# Fitting a minibinder to a RelE/ParE family toxin

The starting design is a 74-residue helical minibinder that rests its first and third helices against a mostly helical face of its target, a bacterial RelE/ParE family toxin from a type II toxin-antitoxin system.

Target sequence: MTRTVVYSARAQQQLTDLYLWIAEQSGFPDRAERYVSAIFDYCDELADFSFRGNARDDLRPGLRTIGFRRRVVIAFAAQKSTVEILGVYYGGQDYESLLSVENS

Starting binder: SKQQLYINIAALLLDKLRERIEELKKSGNLELAKRKQKGLKTMEKIYKEAVENNAGIAKLLKIFVGIISVIYSN

This is the structural model for those sequences.
């Protein structure tokens, strides 16, 4: 009925790196787990609310971005039956440059 | 699926542990590298069994914690 959320290889790697970074900085792997799980839950909502965030067709046709808790930017694209999470960017990364040079 | 995503992330965490072990070997920290190699073997076995048994999210999250613990242990 609703769209299915899928994650690109880049997004999966970024989530892994974020998990590791939070676990290292906090000293508590369970905090990293909860933070990343919250990102997953937030992305699941995009299955029903794919119009959220900001259209960034200037960077890439069909691209949208949305913020999560001030520090994370999620890049995604809605398609017929899926929402694809294209990237997860943390802590002031220059995500706009990274998205502009991504292989199409 | 969320389950498949967690399976993929666990595999990436194992790759990070392998990288950490290689860094330790190159820096001459061979005793710590050896201990982490044993942890890697254990976590690889647990991961393989979890994938083969179609483990649920809760089990996969425990595997995450286990791998992270090996990566950062001294």
């Amino acid at each position: 009925m609703t769209r299915t959320v899928v994650y690109s290889a880049r997004a999966q790697q970024q989530l892994t790196d974020l998990y590791l970074w939070i676990a290292e900085q906090s000293g508590f792997p369970d905090r990293a787990e909860r933070y990343v799980s919250a990102i997953f839950d937030y992305c699941d909502e995009l299955a029903d609310f794919s119009f959220r965030g900001n259209a960034r067709d200037d960077l890439r046709p069909g691209l949208r971005t949305i913020g999560f808790r001030r520090r994370v930017v999620i890049a995604f694209a809605a398609q017929k039956s899926t929402v694809e999470i294209l990237g997860v960017y943390y802590g002031g990364q220059d995500y706009e440059s990274l998205l502009s040079v991504e292989n199409s | 699926s969320k389950q498949q995503l967690y399976i993929n992330i666990a595999a990436l965490l194992l790759d990070k542990l392998r990288e950490r072990i290689e860094e330790l070997k190159k820096s001459g920290n061979l005793e710590l590298a050896k201990r982490k190699q044993k942890g890697l073997k254990t976590m690889e076995k647990i991961y393989k069994e979890a994938v083969e048994n179609n483990a649920g999210i809760a089990k996969l999250l425990k595997i995450f914690v286990g791998i992270i613990s090996v990566i950062y242990s001294n």

On binder helix 1, Lys2, Leu5, Tyr6 and Ile9 gather around target Phe40, while Asn8, Leu12, Leu13 and Lys16 follow the target from Gln12 to Leu20. Helix 3 reaches target Tyr19, Leu20, Glu24, Pro29 and Glu33.

Every structure and binding effect here is a computational prediction, not a measurement. Each candidate adds a mutation to the incumbent, the best design so far, and is compared with it.

## Phenylalanine in place of Leu5

Problem: Might phenylalanine in place of Leu5 be expected to weaken binding?

Solution: Yes, poorer binding is expected. On helix 1, Leu5 nestles among target Tyr7, Gln12 and Phe40. With phenylalanine, the binder cannot be placed reliably, perhaps because the rigid ring is too large for that space. Leucine stays.

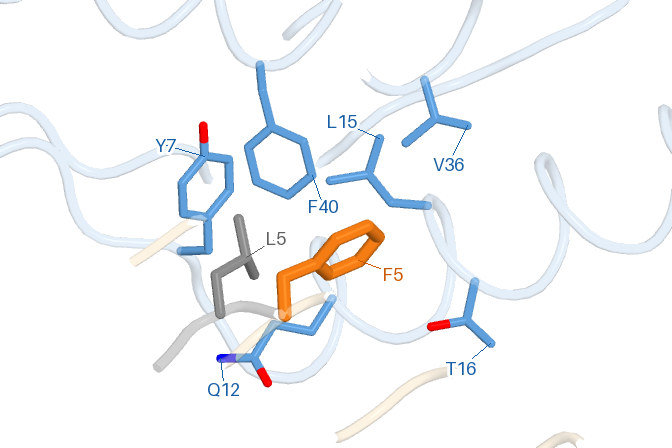
Phenylalanine (orange) in place of binder Leu5 (gray), with target residues including Tyr7, Gln12 and Phe40 in blue. The close-ups each come from a single predicted structure, whose polar contacts are dashed; the description keeps to bonds found in a majority of the models.

## Phenylalanine in place of Tyr72

Problem: Is phenylalanine in place of Tyr72 predicted to gain affinity?

Solution: Yes, predicted affinity improves. Near the end of helix 3, tyrosine touches target Glu24, whereas phenylalanine also reaches target Leu20 and Ala23. Removing the hydroxyl may let the ring settle against these nonpolar side chains. Although binder Lys2 loses its packing against target Phe40, and binder Ile68 against target Leu20, this candidate becomes the incumbent.

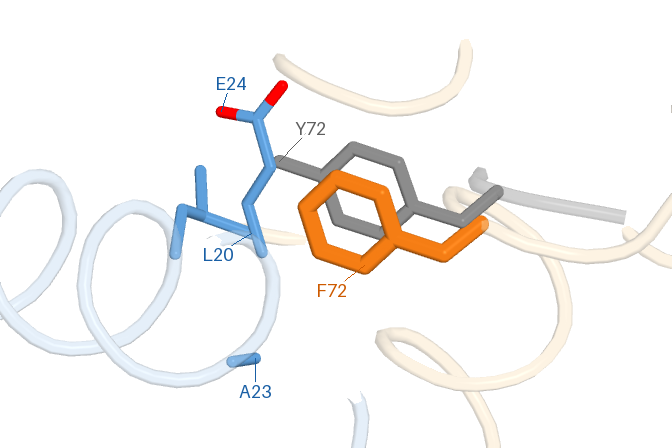
Phenylalanine in place of binder Tyr72, with target Leu20, Ala23 and Glu24.

## Serine in place of Leu12

Problem: Can I order serine in place of Leu12 without expecting to lose binding?

Solution: No, predicted binding drops sharply. Leu12 lies midway along helix 1, against target Gln12, Gln13 and Thr16. Small, polar serine probably leaves much of that surface uncovered, and the candidate has no dependable bound arrangement. It is set aside.

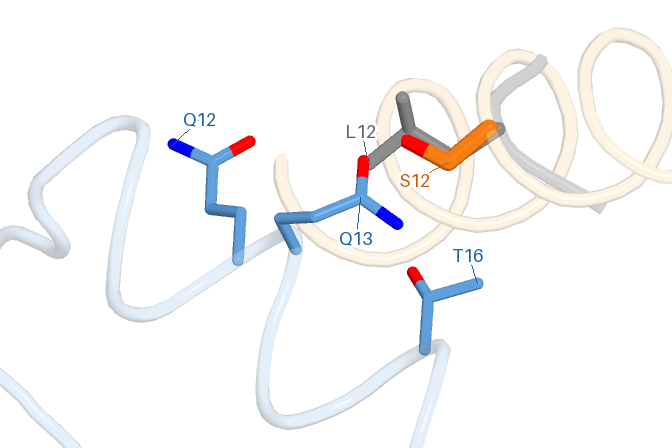
Serine in place of binder Leu12, with target Gln12, Gln13 and Thr16.

## Arginine in place of Asn8

Problem: How does arginine in place of Asn8 change predicted binding?

Solution: It erodes predicted binding severely. Asn8, on helix 1, forms a hydrogen bond with target Gln12. Long, charged arginine may not fit where a short amide does, though the candidate's placement is too uncertain to tell. Asparagine remains.

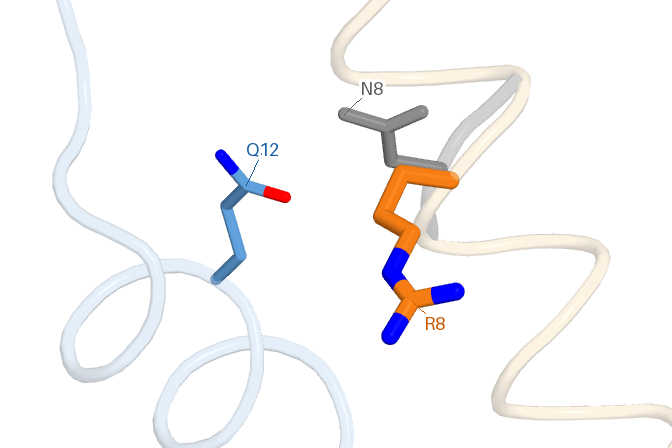
Arginine in place of binder Asn8, with target Gln12.

## Leucine in place of Ile9

Problem: Might the candidate with leucine in place of Ile9 bind more poorly?

Solution: Yes, it is predicted to. Ile9, on helix 1, leans on target Phe40. Leucine keeps that contact and adds target Gln12, so the contacts do not explain the loss. The two isomers branch at different carbons, which suggests that shape matters. Isoleucine stays.

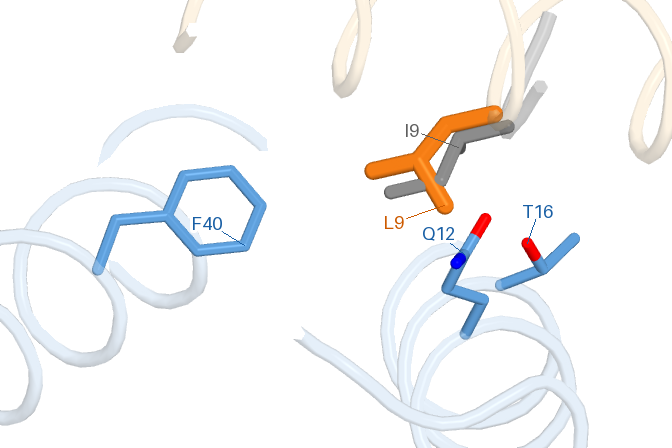
Leucine in place of binder Ile9, with target Gln12, Thr16 and Phe40.

## Lysine in place of Leu61

Problem: Is lysine in place of Leu61 expected to be a gain-of-affinity mutation?

Solution: Yes, predicted affinity improves greatly. Both side chains reach from helix 3 to target Glu33, and binder Val65 now also touches target Asp30. A positive charge plausibly suits this acidic patch better than a nonpolar group, although no salt bridge to the new lysine appears in this model. Lys61 joins Phe72 in the incumbent.

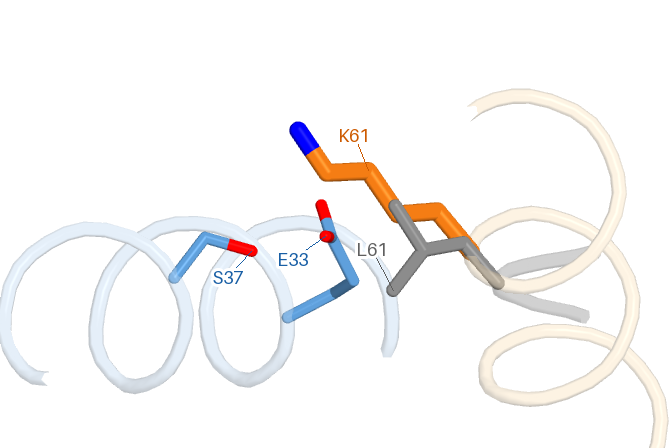
Lysine in place of binder Leu61, with target Glu33 and Ser37.

## Valine in place of Lys16

Problem: Can I put valine in place of Lys16 and expect to keep binding?

Solution: No, binding is predicted to drop. Lys16, on helix 1, forms a salt bridge with target Asp17 and lies against target Leu20. Valine preserves only the Leu20 contact, so the missing charge pair is a likely cause. Lysine is retained.

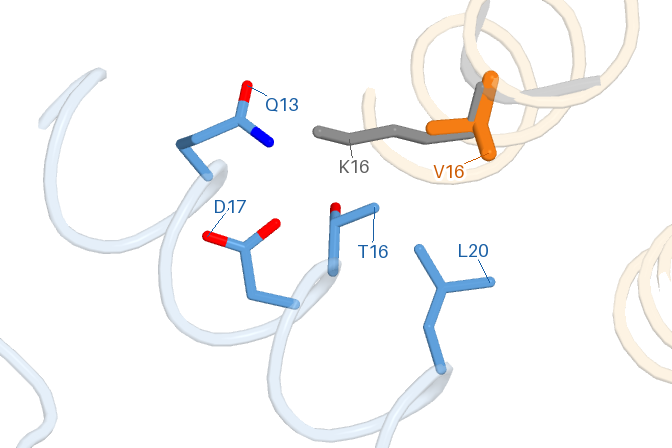
Valine in place of binder Lys16, with target Thr16, Asp17 and Leu20.

## Tryptophan in place of Val65

Problem: Briefly, what does tryptophan in place of Val65 do to modelled binding?

Solution: Modelled binding becomes much weaker. Val65, on helix 3, meets target Pro29, Asp30 and Glu33. Tryptophan loses the Glu33 contact, and binder Ile68 parts from target Pro29. The bulky ring may prop the helix away from the target. Valine stays.

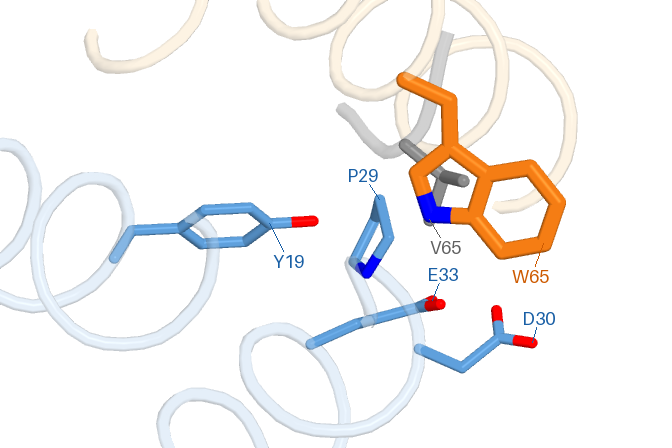
Tryptophan in place of binder Val65, with target Tyr19, Pro29, Asp30 and Glu33.

## Glutamine in place of Leu12

Problem: Should we expect poorer binding with glutamine in place of Leu12?

Solution: Yes, weaker binding is predicted. In the incumbent, Leu12 covers target Gln12 and Thr16. Glutamine touches target Gln13 and Thr16 and hydrogen-bonds to the latter. That bond apparently does not repay the loss of leucine's nonpolar packing, and the mutation is dropped.

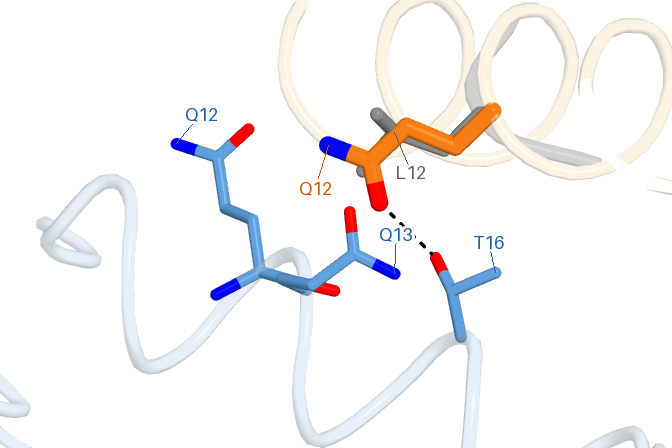
Glutamine in place of binder Leu12, with target Gln12, Gln13 and Thr16.

## Tyrosine in place of Leu12

Problem: Does tyrosine in place of Leu12 raise predicted affinity?

Solution: No, it greatly reduces predicted affinity. Leucine's fit against target Gln12 and Thr16 gives way to an ill-defined complex. There may be too little room between the helices for a broad aromatic ring. The incumbent stands.

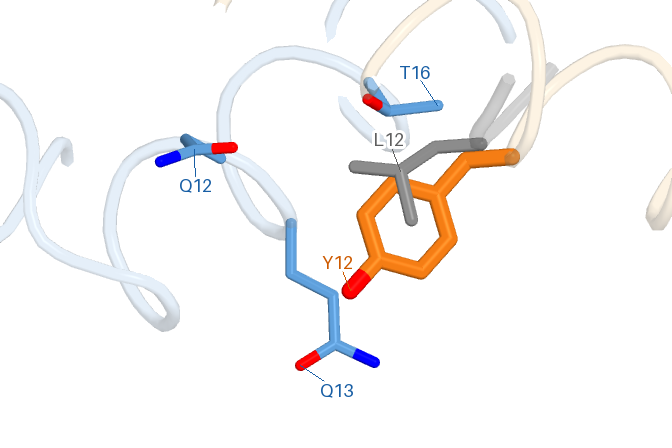
Tyrosine in place of binder Leu12, with target Gln12, Gln13 and Thr16.

## Valine in place of Leu12

Problem: Can I order valine in place of Leu12 without worrying about predicted binding?

Solution: No, a large drop is predicted, and no trustworthy placement emerges. Valine is nonpolar like leucine, but it is shorter and less favorable in a helix. It may fail to reach target Gln12 and Thr16. Leucine stays.

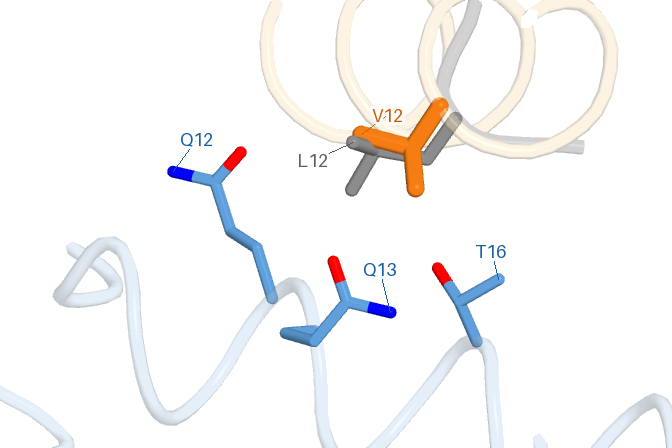
Valine in place of binder Leu12, with target Gln12, Gln13 and Thr16.

## Leucine in place of Ile9, alongside Lys61

Problem: Might leucine in place of Ile9 weaken binding now that the binder carries Lys61?

Solution: Yes, poorer binding is again expected. Leucine once more adds target Gln12 to the contact with target Phe40. Binder Lys2 also regains target Phe40, and binder Ile68 regains target Leu20. These gains leave the decline unexplained: more contacts need not mean a better fit. Isoleucine remains.

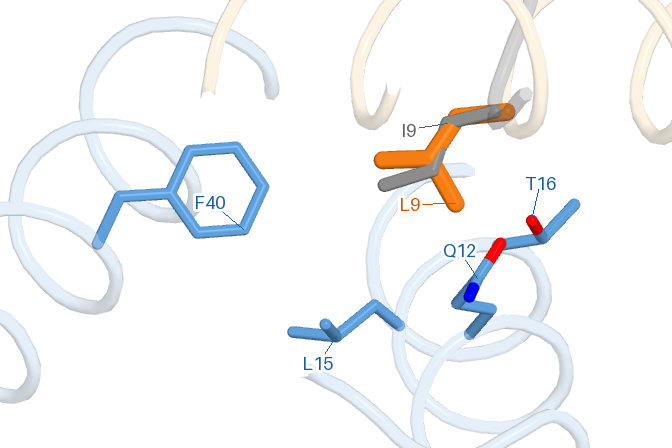
Leucine in place of binder Ile9, with target Gln12, Leu15, Thr16 and Phe40.

## Methionine in place of Lys16

Problem: How, in short, does methionine in place of Lys16 affect computed binding?

Solution: Computed binding falls steeply. Lysine engages target Asp17 and Leu20, whereas this candidate cannot be positioned with confidence. Like valine, methionine lacks the charge for a salt bridge, though why its loss is larger is unclear. Lysine stays.

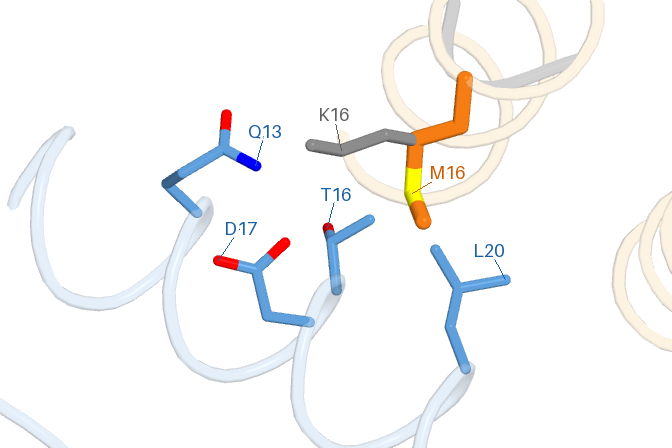
Methionine in place of binder Lys16, overlaid on the earlier design's pose, with target Asp17 and Leu20.

## Tyrosine in place of Ile9

Problem: Might tyrosine in place of Ile9 be expected to give poorer binding?

Solution: Yes, much poorer binding is expected. Ile9 adjoins target Phe40, and aromatic rings can pack well together, but this candidate yields no reliable complex. Tyrosine probably crowds the site. It is not carried forward.

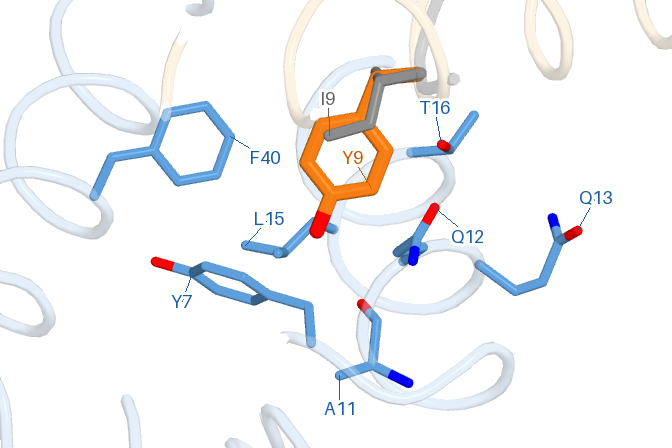
Tyrosine in place of binder Ile9, overlaid on the earlier design's pose, with target Gln12, Leu15 and Phe40.

## Glutamine in place of Ile9

Problem: Is glutamine in place of Ile9 a predicted gain in affinity?

Solution: No, predicted affinity is far lower, and the binder's position becomes uncertain. A polar amide is presumably a poor substitute for isoleucine beside target Phe40. Together with leucine and tyrosine, it suggests that both shape and nonpolar character matter here. Ile9 is kept.

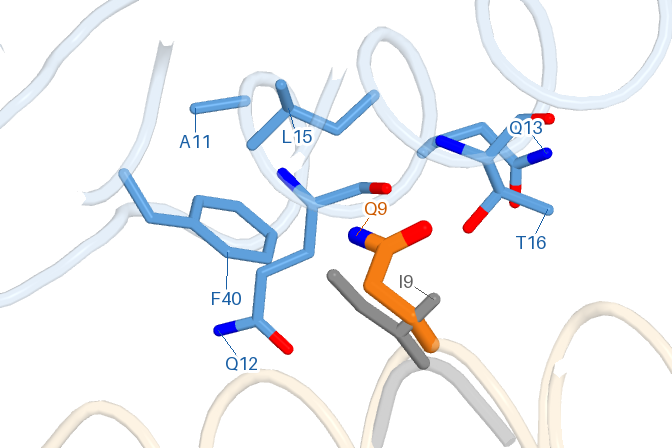
Glutamine in place of binder Ile9, overlaid on the earlier design's pose, with target Gln12, Leu15 and Phe40.

## Isoleucine in place of Phe64

Problem: Can I order isoleucine in place of Phe64 without expecting to lose binding?

Solution: Yes, binding is predicted to improve. Either residue at this helix 3 position rests on target Tyr19, but with isoleucine, binder Ile9 reaches that tyrosine too. The smaller side chain may let both helices close around it. The incumbent now carries Ile64, Lys61 and Phe72.

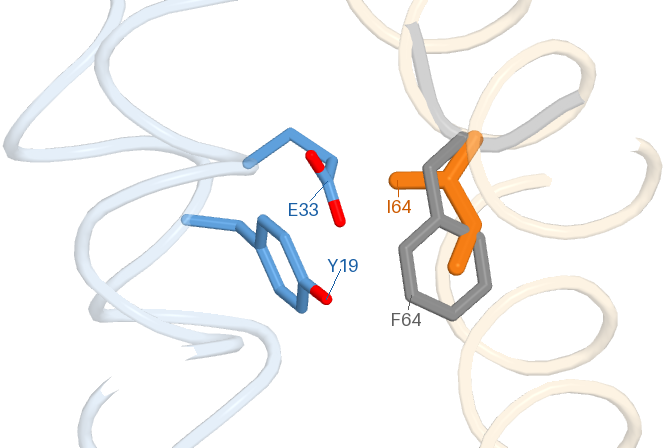
Isoleucine in place of binder Phe64, with target Tyr19 and Glu33.

## Leucine in place of Tyr6

Problem: How does leucine in place of Tyr6 change predicted binding?

Solution: It leaves predicted binding about as is. On helix 1, leucine keeps tyrosine's contact with target Phe40 but loses its hydrogen bond to target Ser37. Binder Lys61 gains a hydrogen bond to that serine and a salt bridge with target Glu33, which may compensate. The incumbent keeps Tyr6.

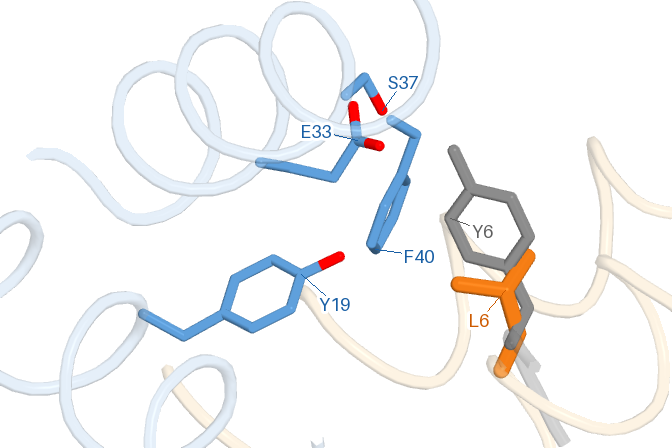
Leucine in place of binder Tyr6, with target Glu33, Ser37 and Phe40.

## Arginine in place of Lys2

Problem: Might the candidate with arginine in place of Lys2 bind more poorly?

Solution: No, similar binding is expected. At the start of helix 1, both side chains lie against target Phe40 and form salt bridges with target Asp41 and Asp44. Arginine adds a hydrogen bond to the Phe40 backbone, with no evident benefit. Lysine stays.

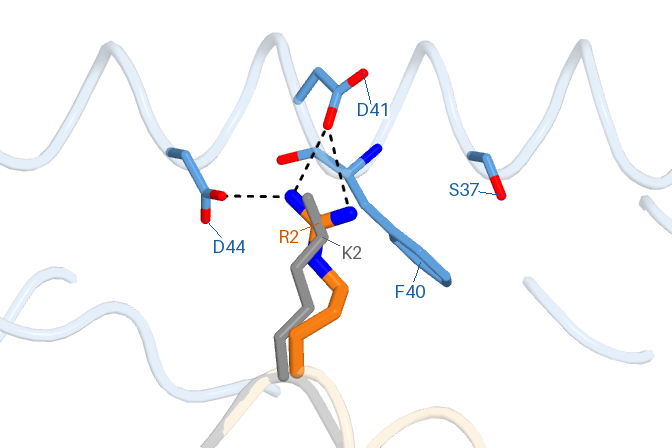
Arginine in place of binder Lys2, with target Phe40, Asp41 and Asp44.

## What the target wants from a binder

The best design carries lysine in place of Leu61, isoleucine in place of Phe64 and phenylalanine in place of Tyr72, all on helix 3. It is predicted to bind far better than the start, through a confidently modelled interface.

Final binder: SKQQLYINIAALLLDKLRERIEELKKSGNLELAKRKQKGLKTMEKIYKEAVENNAGIAKLKKIIVGIISVIFSN

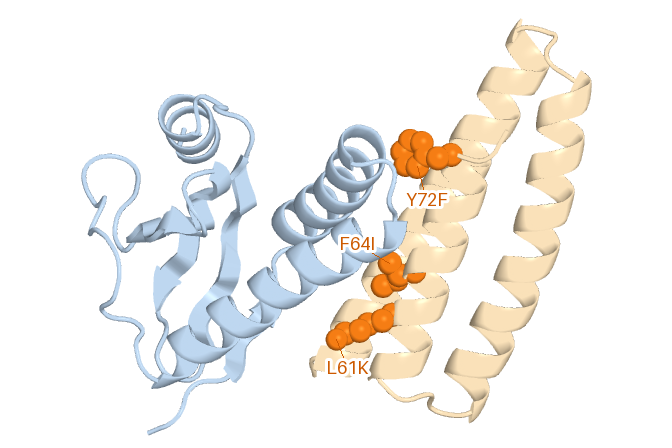
The whole final complex, with the target in pale blue, the binder in pale orange and the side chains that differ from the start as orange spheres.

On binder helix 1, the predictions favor closely fitting aliphatic side chains: Leu5 by target Tyr7 and Phe40, Ile9 by target Gln12 and Tyr19, and Leu12 by target Gln12 and Thr16. They also favor the short amide of Asn8 facing target Gln12 and the charge of Lys16 facing target Asp17. Binder position 2 accepts lysine or arginine, and position 6 accepts tyrosine or leucine.

On helix 3, they favor lysine at 61 near target Glu33, isoleucine at 64 against target Tyr19, compact valine at 65 by target Pro29, and phenylalanine at 72 over target Leu20 and Ala23.

The predictions argue against aromatic rings at binder positions 5, 9, 12 and 65, polar replacements at 9 and 12, arginine at 8, and an uncharged residue at 16. Even conservative swaps, such as leucine at 9 or valine at 12, are expected to cost affinity.